A tyrosine on a β-strand of the target, a DUF4440 domain-containing protein, lay between two helices of the starting design, a 92-residue minibinder. Every structure and binding outcome here came from computational prediction, and none was measured.

Target: MGKDVTTGTGDDVQADILAIHEQWSTAIVSNDAERIGRFMADDWVIVSDSGITSKEQFLSIIQSGELTHSTFDRVNDARVRTYGDTAVLTARLTNTAHYRGRQFDADEWTTDVFVRRNGRWLCVLSHITAAATP

Starting design: MSEEIKRLMEQLRKAIEELEKIMEEIDSMTPEEMEETLRRIDEALEVFEKLLDEMEKEFGGRVSSGLLMRAALFEVMLKNMKRRIEKKKRRR

Binder helix 2 ran along the target's Tyr99, Arg100, Arg102 and Phe104, and the following loop made backbone hydrogen bonds with target Asp105. Helix 3 covered a hydrophobic patch that included the target's Ile46, Phe58, Ile61 and Leu67. Each trial edited the parent sequence, meaning the best design so far, and was compared with it.

## Trial 1

With S65D, L67Q and E75F, all in helix 3, predicted affinity fell sharply. Binder Ser65 had hydrogen-bonded to target Asn95 and Glu108. Aspartate kept the backbone bond to Glu108 and reached target His69, but put two negative charges close together. Binder Gln67 lost a backbone bond to target Ser50, and Phe75 gave up polar links to target Tyr99 and Arg100. Any of these could have contributed.

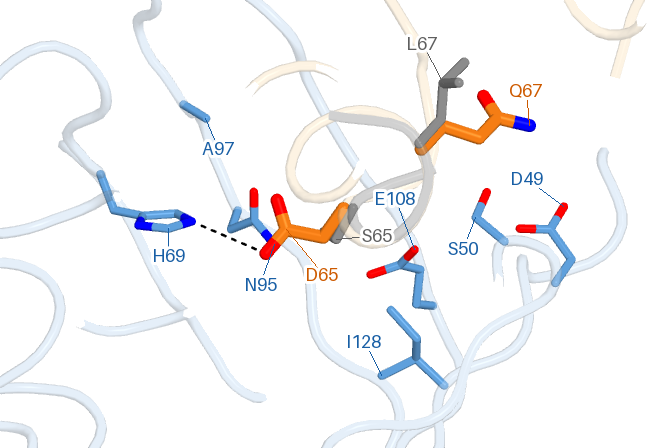
S65D and L67Q near target Ser50, His69, Asn95 and Glu108, with old side chains gray, new ones orange and target residues blue. The close-ups each come from a single predicted structure, whose polar contacts are dashed; the description keeps to bonds found in a majority of the models.

## Trial 2

K14V in helix 1 and L45F in helix 2 raised computed binding. Neither position touched the target steadily, before or after. Binder Ala72 gained packing against target Leu67, while helix 2 lost some contacts with target Tyr99 and Arg102. These shifts did not explain the gain, though an effect on the binder's own fold was possible. Both edits entered the parent sequence.

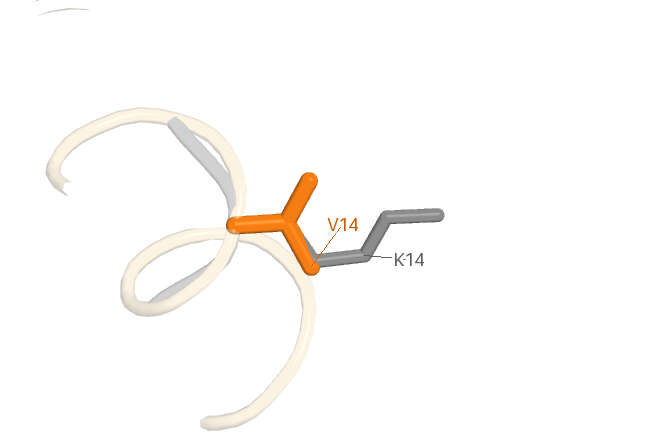
K14V, with the old binder overlaid on the new pose and no target residue near enough to draw.

## Trial 3

The design carrying L51I, L67V and M69N was expected to be a weaker binder. Position 51 lay off the interface, and binder Val67 lacked the backbone bond to target Ser50. Met69 had packed against target Ile46 and Phe58, whereas the shorter, polar asparagine only grazed the hydrophobic patch. The effects could not be separated.

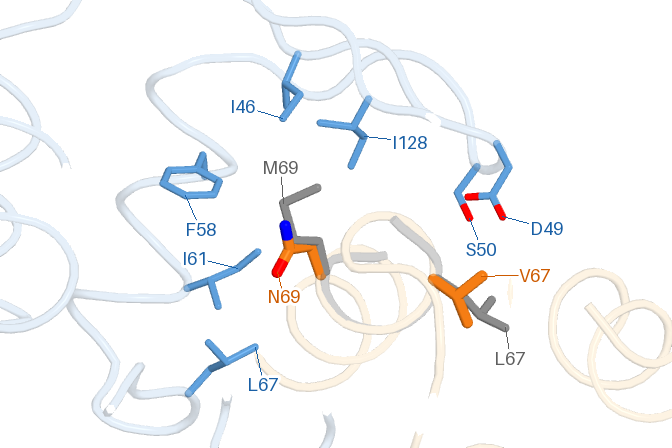
M69N and L67V near target Ile46, Ser50, Phe58 and Ile61.

## Trial 4

After R62Y and R70I, computed binding went down. Loop position 62 only brushed target Asp105 with either side chain. Binder Arg70, in helix 3, had hydrogen-bonded to target Thr53 and to the backbone of Ser50 and Ile52. Isoleucine, whose side chain cannot donate hydrogen bonds, kept only the packing on Ser50, making this the likelier source of the loss.

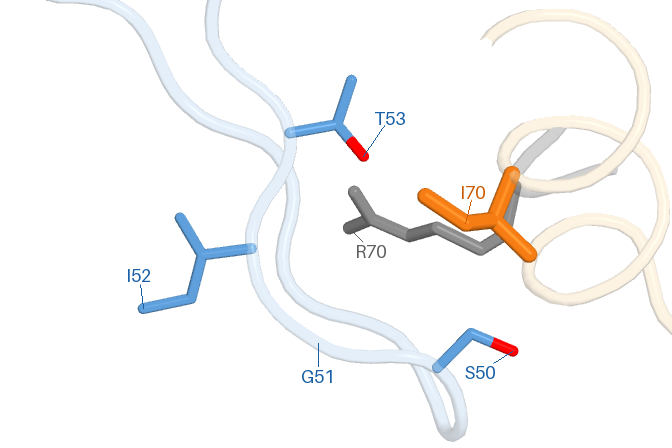
R70I beside target Ser50, Ile52 and Thr53.

## Trial 5

S65H with M69F made the design far less likely to bind, by the model. Binder His65 bonded to target His69 but lost the serine's side-chain bonds to Asn95 and Glu108. Binder Phe69 left target Ile46 and spread across Phe58, Ile61, Ile62, Leu67 and His69. Broader hydrophobic contact did not rescue the pair, perhaps because the polar site at binder position 65 suited a small hydroxyl group.

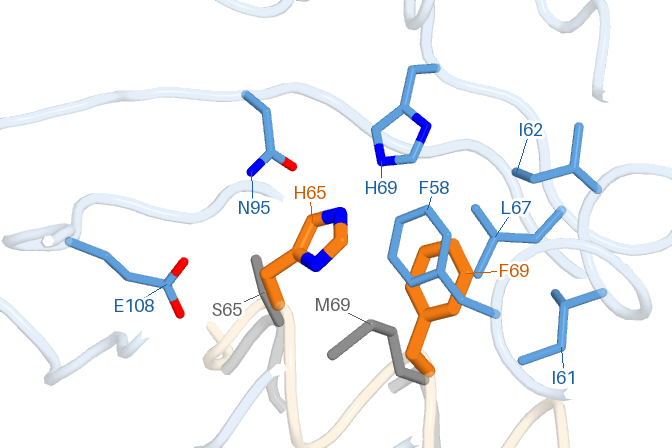
M69F and S65H among target Phe58, Ile61, His69, Asn95 and Glu108.

## Trial 6

Predicted binding was weaker with G60A and L67P. Gly60, in the binder's loop, had lightly touched target Arg102 and Phe104, while alanine made no lasting contact. Proline, which has no backbone NH, lost the bond to target Ser50, and nearby binder Ser64 let go of target Asp49. A disturbed junction between loop and helix was a plausible cause.

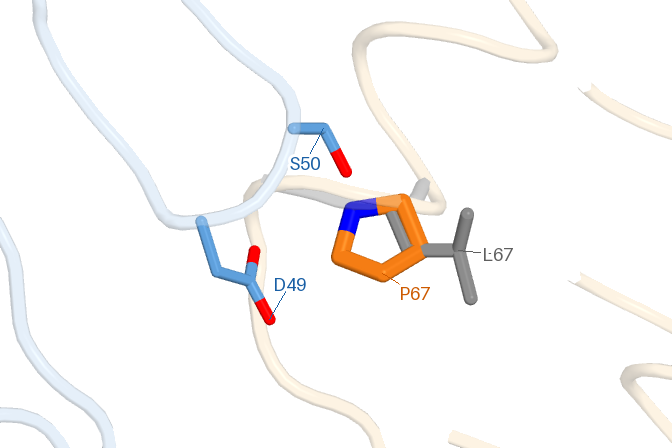
L67P next to target Asp49 and Ser50.

## Trial 7

L68E, M69I and K79Y brought a large fall in predicted affinity. Binder Leu68 had sat among the target's Leu67, Tyr99 and Phe104. Glutamate lost Tyr99 and brought a charge into these nonpolar surroundings, which was probably costly. Binder Ile69 traded target Ile46 for Thr53, and Tyr79 abandoned the salt bridge to target Glu66.

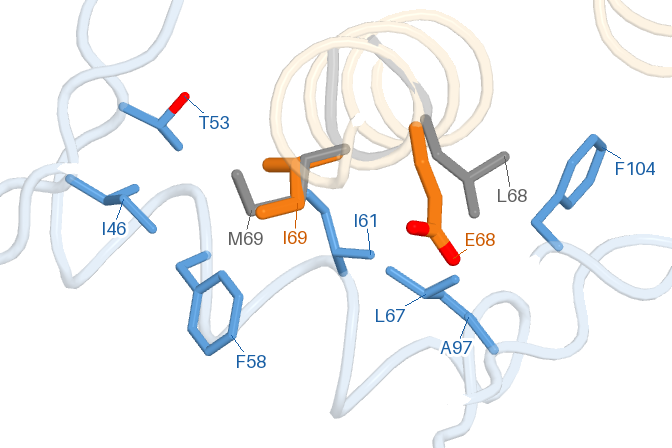
L68E and M69I near target Thr53, Phe58, Leu67 and Phe104.

## Trial 8

With R62S and L68F, the design was expected to be a much weaker binder. Position 62 remained marginal to the interface. Binder Phe68 kept all of leucine's partners and added target Ala97, so lost packing there was not the explanation. The rigid ring may have fitted the pocket poorly, although removing Arg62 could also have mattered.

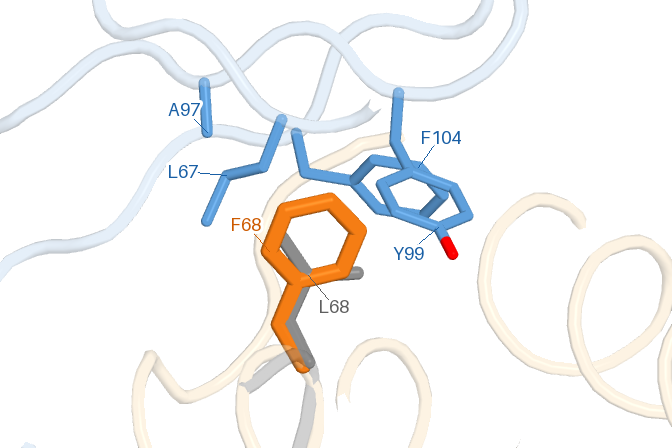
L68F among target Leu67, Ala97, Tyr99 and Phe104.

## Trial 9

Computed binding dropped steeply with L68V and A72K. The shorter Val68 no longer reached target Tyr99. Binder Lys72 gained a salt bridge to target Glu66, but placed a long chain where alanine's methyl group had met target Ile61, Leu67 and Tyr99. One site may have been underfilled and the other crowded.

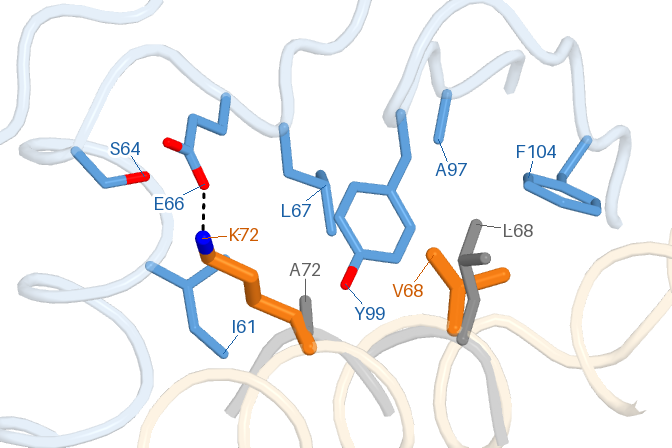
A72K and L68V near target Ile61, Glu66, Leu67 and Tyr99.

## Trial 10

M69N and K79Q left predicted affinity about the same, and the parent sequence was retained. Binder Asn69 again made only glancing contact, while Gln79 replaced the salt bridge to target Glu66 with a hydrogen bond. Unless the edits offset each other, methionine's packing was dispensable, which pointed to L51I or L67V as the source of the decline in trial 3.

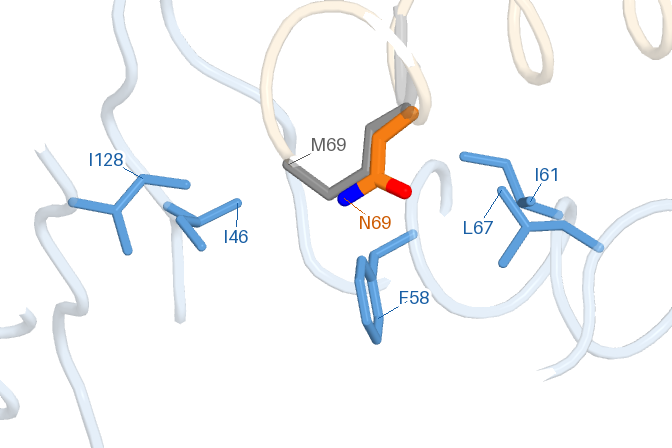
M69N facing target Ile46, Phe58, Ile61 and Leu67.

## Trial 11

E49Y and E75D made binding less likely, by the model. Glu49, in binder helix 2, had formed a salt bridge with target Arg100, and tyrosine substituted packing and a hydrogen bond. Binder Asp75 preserved glutamate's polar links to target Tyr99 and Arg100. The lost charge at position 49 was therefore the more apparent cost.

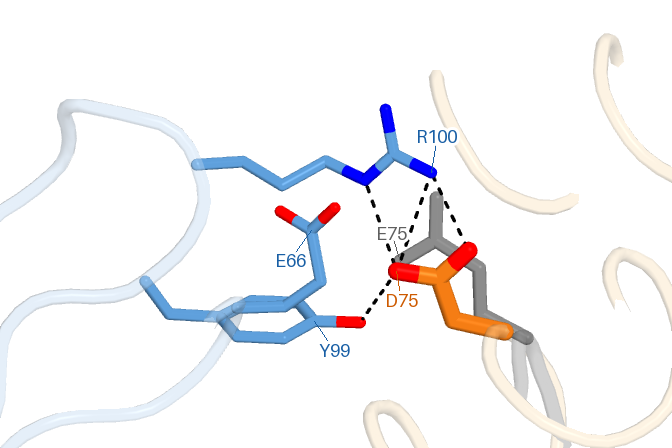
E75D beside target Glu66, Tyr99 and Arg100.

## Trial 12

Predicted affinity rose with T37S, F48I and E56M, all in helix 2. Position 37 made no steady contact, and position 48 only skimmed target Tyr99 and Arg100, before and after. Met56 exchanged a salt bridge to target Arg102 for packing against Arg102 and Phe104, while binder Glu49 picked up a bridge to Arg102. Covering the aromatic ring while keeping the arginine paired may have helped, though no edit was tested alone. All three were carried forward.

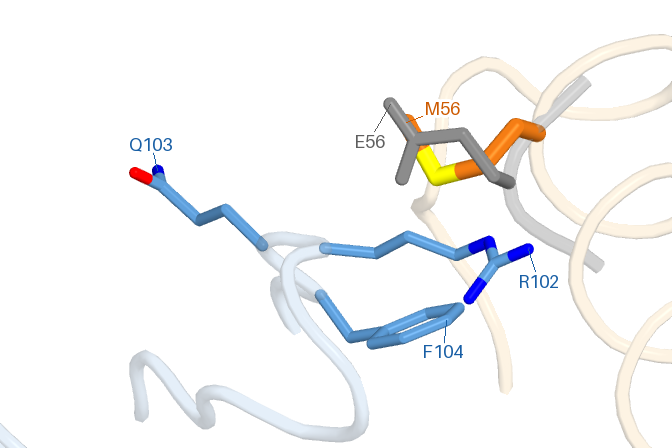
E56M near target Arg102, Gln103 and Phe104, with the old binder overlaid on the new pose.

## Trial 13

M69R and A72M produced far weaker predicted binding. Binder Arg69 hydrogen-bonded to target Ser48 but carried a charge into the patch around Ile46, Phe58 and Ile61. Met72 added bulk without gaining partners, and binder Ser65 lost its bond to target Asn95. Partial burial of the charge, crowding, or both could have accounted for the result.

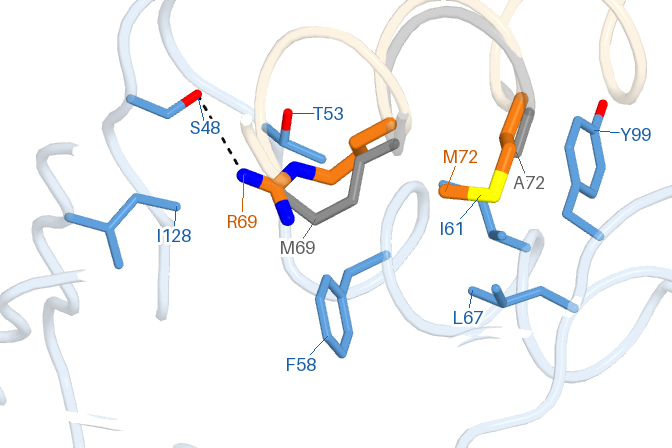
M69R and A72M near target Ser48, Phe58, Ile61 and Tyr99.

## Trial 14

Computed binding went down with E49R and M55R. Binder Glu49 had bridged to target Arg100 and Arg102, whereas arginine faced Arg100 with the same charge. Arg55 lost methionine's packing on target Phe104, and binder Leu52 lost much of its own packing. Positive charge seemed ill suited to this arginine-rich edge of the target.

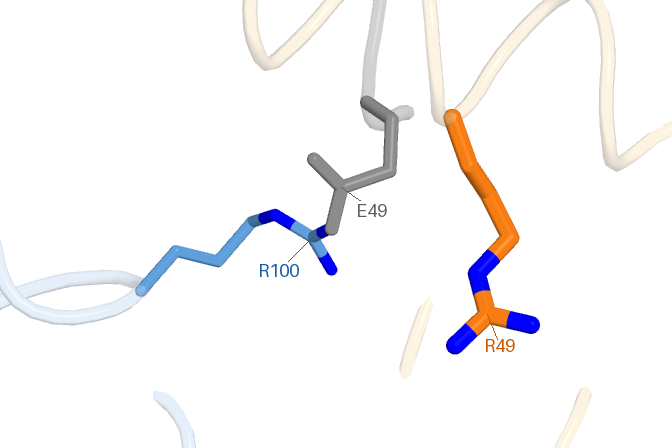
E49R opposite target Arg100, with the old binder overlaid on the new pose.

## Trial 15

The combination of I48M, E49Q and R70L was much less likely to bind, by the model. Binder Met48 gained packing on target Tyr99, but neutral Gln49 lost both salt bridges. Leu70 could not hydrogen-bond to the backbone of target Ser50 and Ile52. The added packing apparently did not make up for these polar losses.

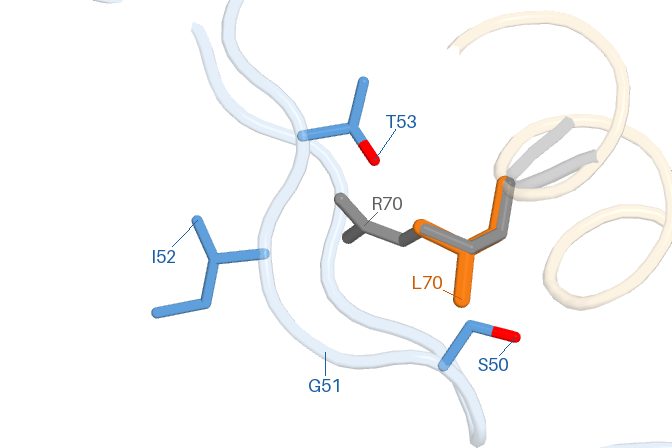
R70L against target Ser50, Gly51, Ile52 and Thr53.

## Trial 16

With E49H, V63T and L73K, predicted affinity fell. Binder His49 offered hydrogen bonds in place of salt bridges. Thr63 kept the backbone pairing with target Asp105 and added packing on Phe104. Lys73 still lay against target Gln57 and Ile61 and bonded to Ile52 and Thr53, but binder Arg70 lost its bonds to the target backbone, possibly through competition between the two cations.

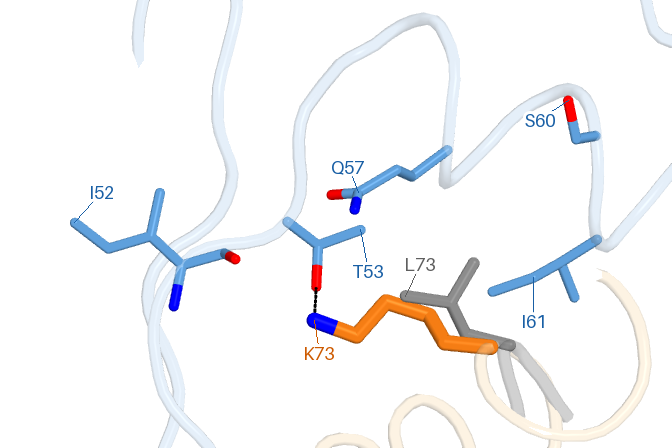
L73K near target Ile52, Thr53, Gln57 and Ile61.

## Trial 17

E49R paired with R62K was expected to be a far weaker binder. Binder Arg49 again confronted target Arg100, and packing by binder Leu52 and Met55 again diminished. Lys62 lost only a faint contact with target Asp105. Repulsion was the likelier cause, but the contacts did not show why the fall exceeded that in trial 14.

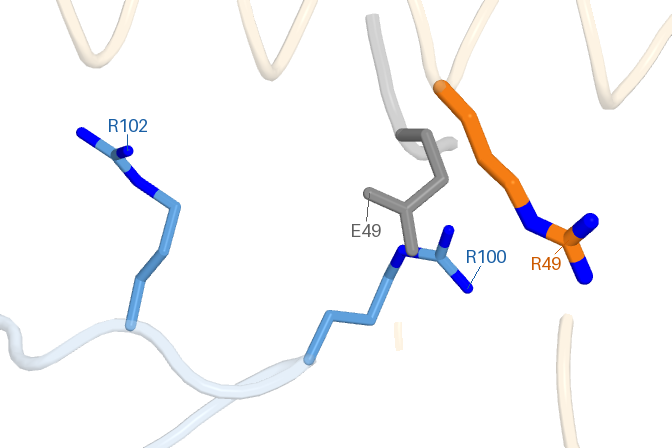
E49R facing target Arg100 and Arg102.

## Trial 18

F45Y, D53E and E75R left computed binding essentially unchanged, and the parent sequence stood. Neither Tyr45 nor Glu53 touched the target steadily, so Asp53's bridge to target Arg102 was gone. Binder position 75 lay between target Glu66 and Arg100, and reversing its charge swapped which one attracted it and which repelled it. That symmetry may explain the tolerance.

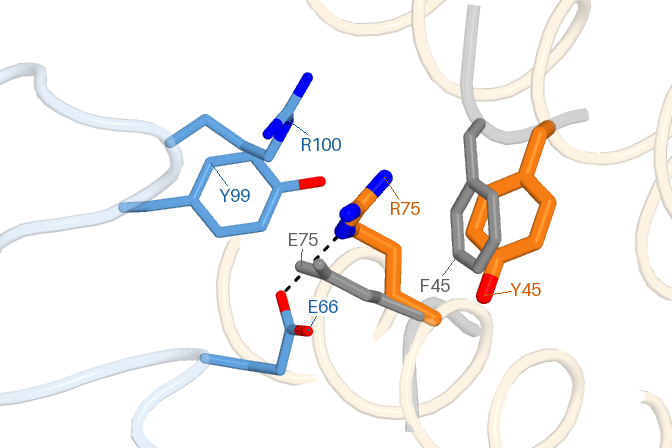
E75R and F45Y, with target Glu66, Tyr99 and Arg100.

## Trial 19

Predicted binding weakened greatly with L67R, L68Y and A72L. Binder Arg67 traded the backbone bond to target Ser50 for a salt bridge to Asp49. Tyr68 bonded to target Asn95 but lost Tyr99, and Leu72 extended to target Glu66. Binder Arg70 and Val76 both lost contacts, suggesting that the larger side chains had shifted helix 3.

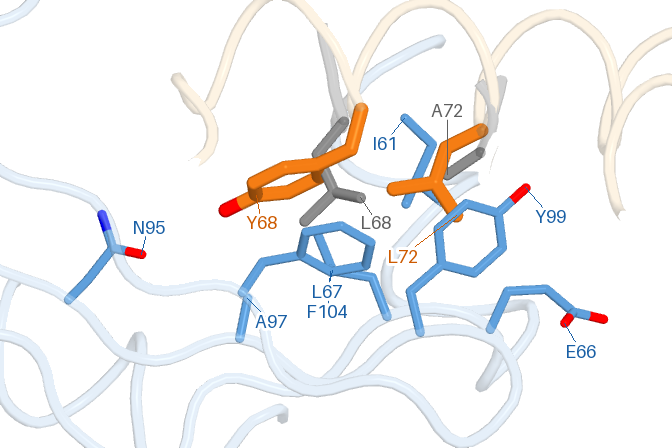
L68Y and A72L among target Glu66, Leu67, Asn95, Tyr99 and Phe104.

## Final design

The best design came from trial 12 and differed from the start by K14V, T37S, L45F, F48I and E56M. It was expected to be a stronger binder than the starting design, and its interface was predicted with confidence.

Final sequence: MSEEIKRLMEQLRVAIEELEKIMEEIDSMTPEEMEESLRRIDEAFEVIEKLLDEMMKEFGGRVSSGLLMRAALFEVMLKNMKRRIEKKKRRR

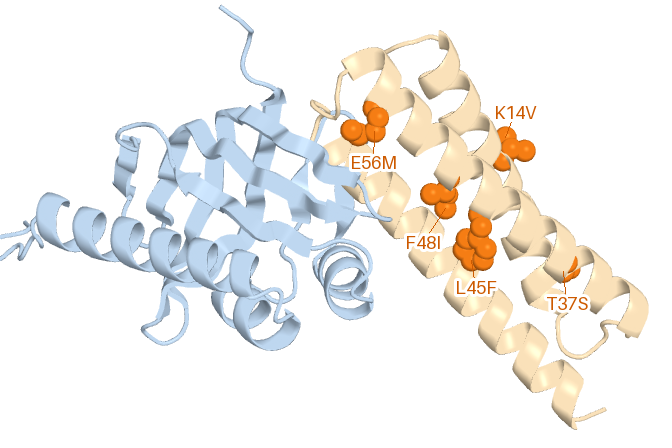
The final complex, with the target pale blue, the binder pale orange and side chains that differ from the start as orange spheres.

Because edits always came in groups, preferences at single positions remained inferences. On helix 3, the predictions favored a small hydroxyl at binder position 65 for target Asn95 and Glu108, leucine at 67, and arginine at 70 to bond with the target backbone at Ser50 and Ile52. They also favored leucine at 68 and alanine at 72 against target Leu67 and Tyr99, since every design that changed either was predicted to be far weaker. Position 69 tolerated asparagine in one pairing, 75 accepted either charge, and 79 accepted glutamine.

On helix 2, the predictions favored glutamate at 49 for target Arg100 and Arg102, and nonpolar side chains at 52, 55 and 56 around target Phe104, with the loop backbone paired to Asp105. They disfavored a neutral or positive residue at 49, a hydrophobic one at 70, and added bulk or charge at 65, 68 and 72, even where the replacement made new contacts.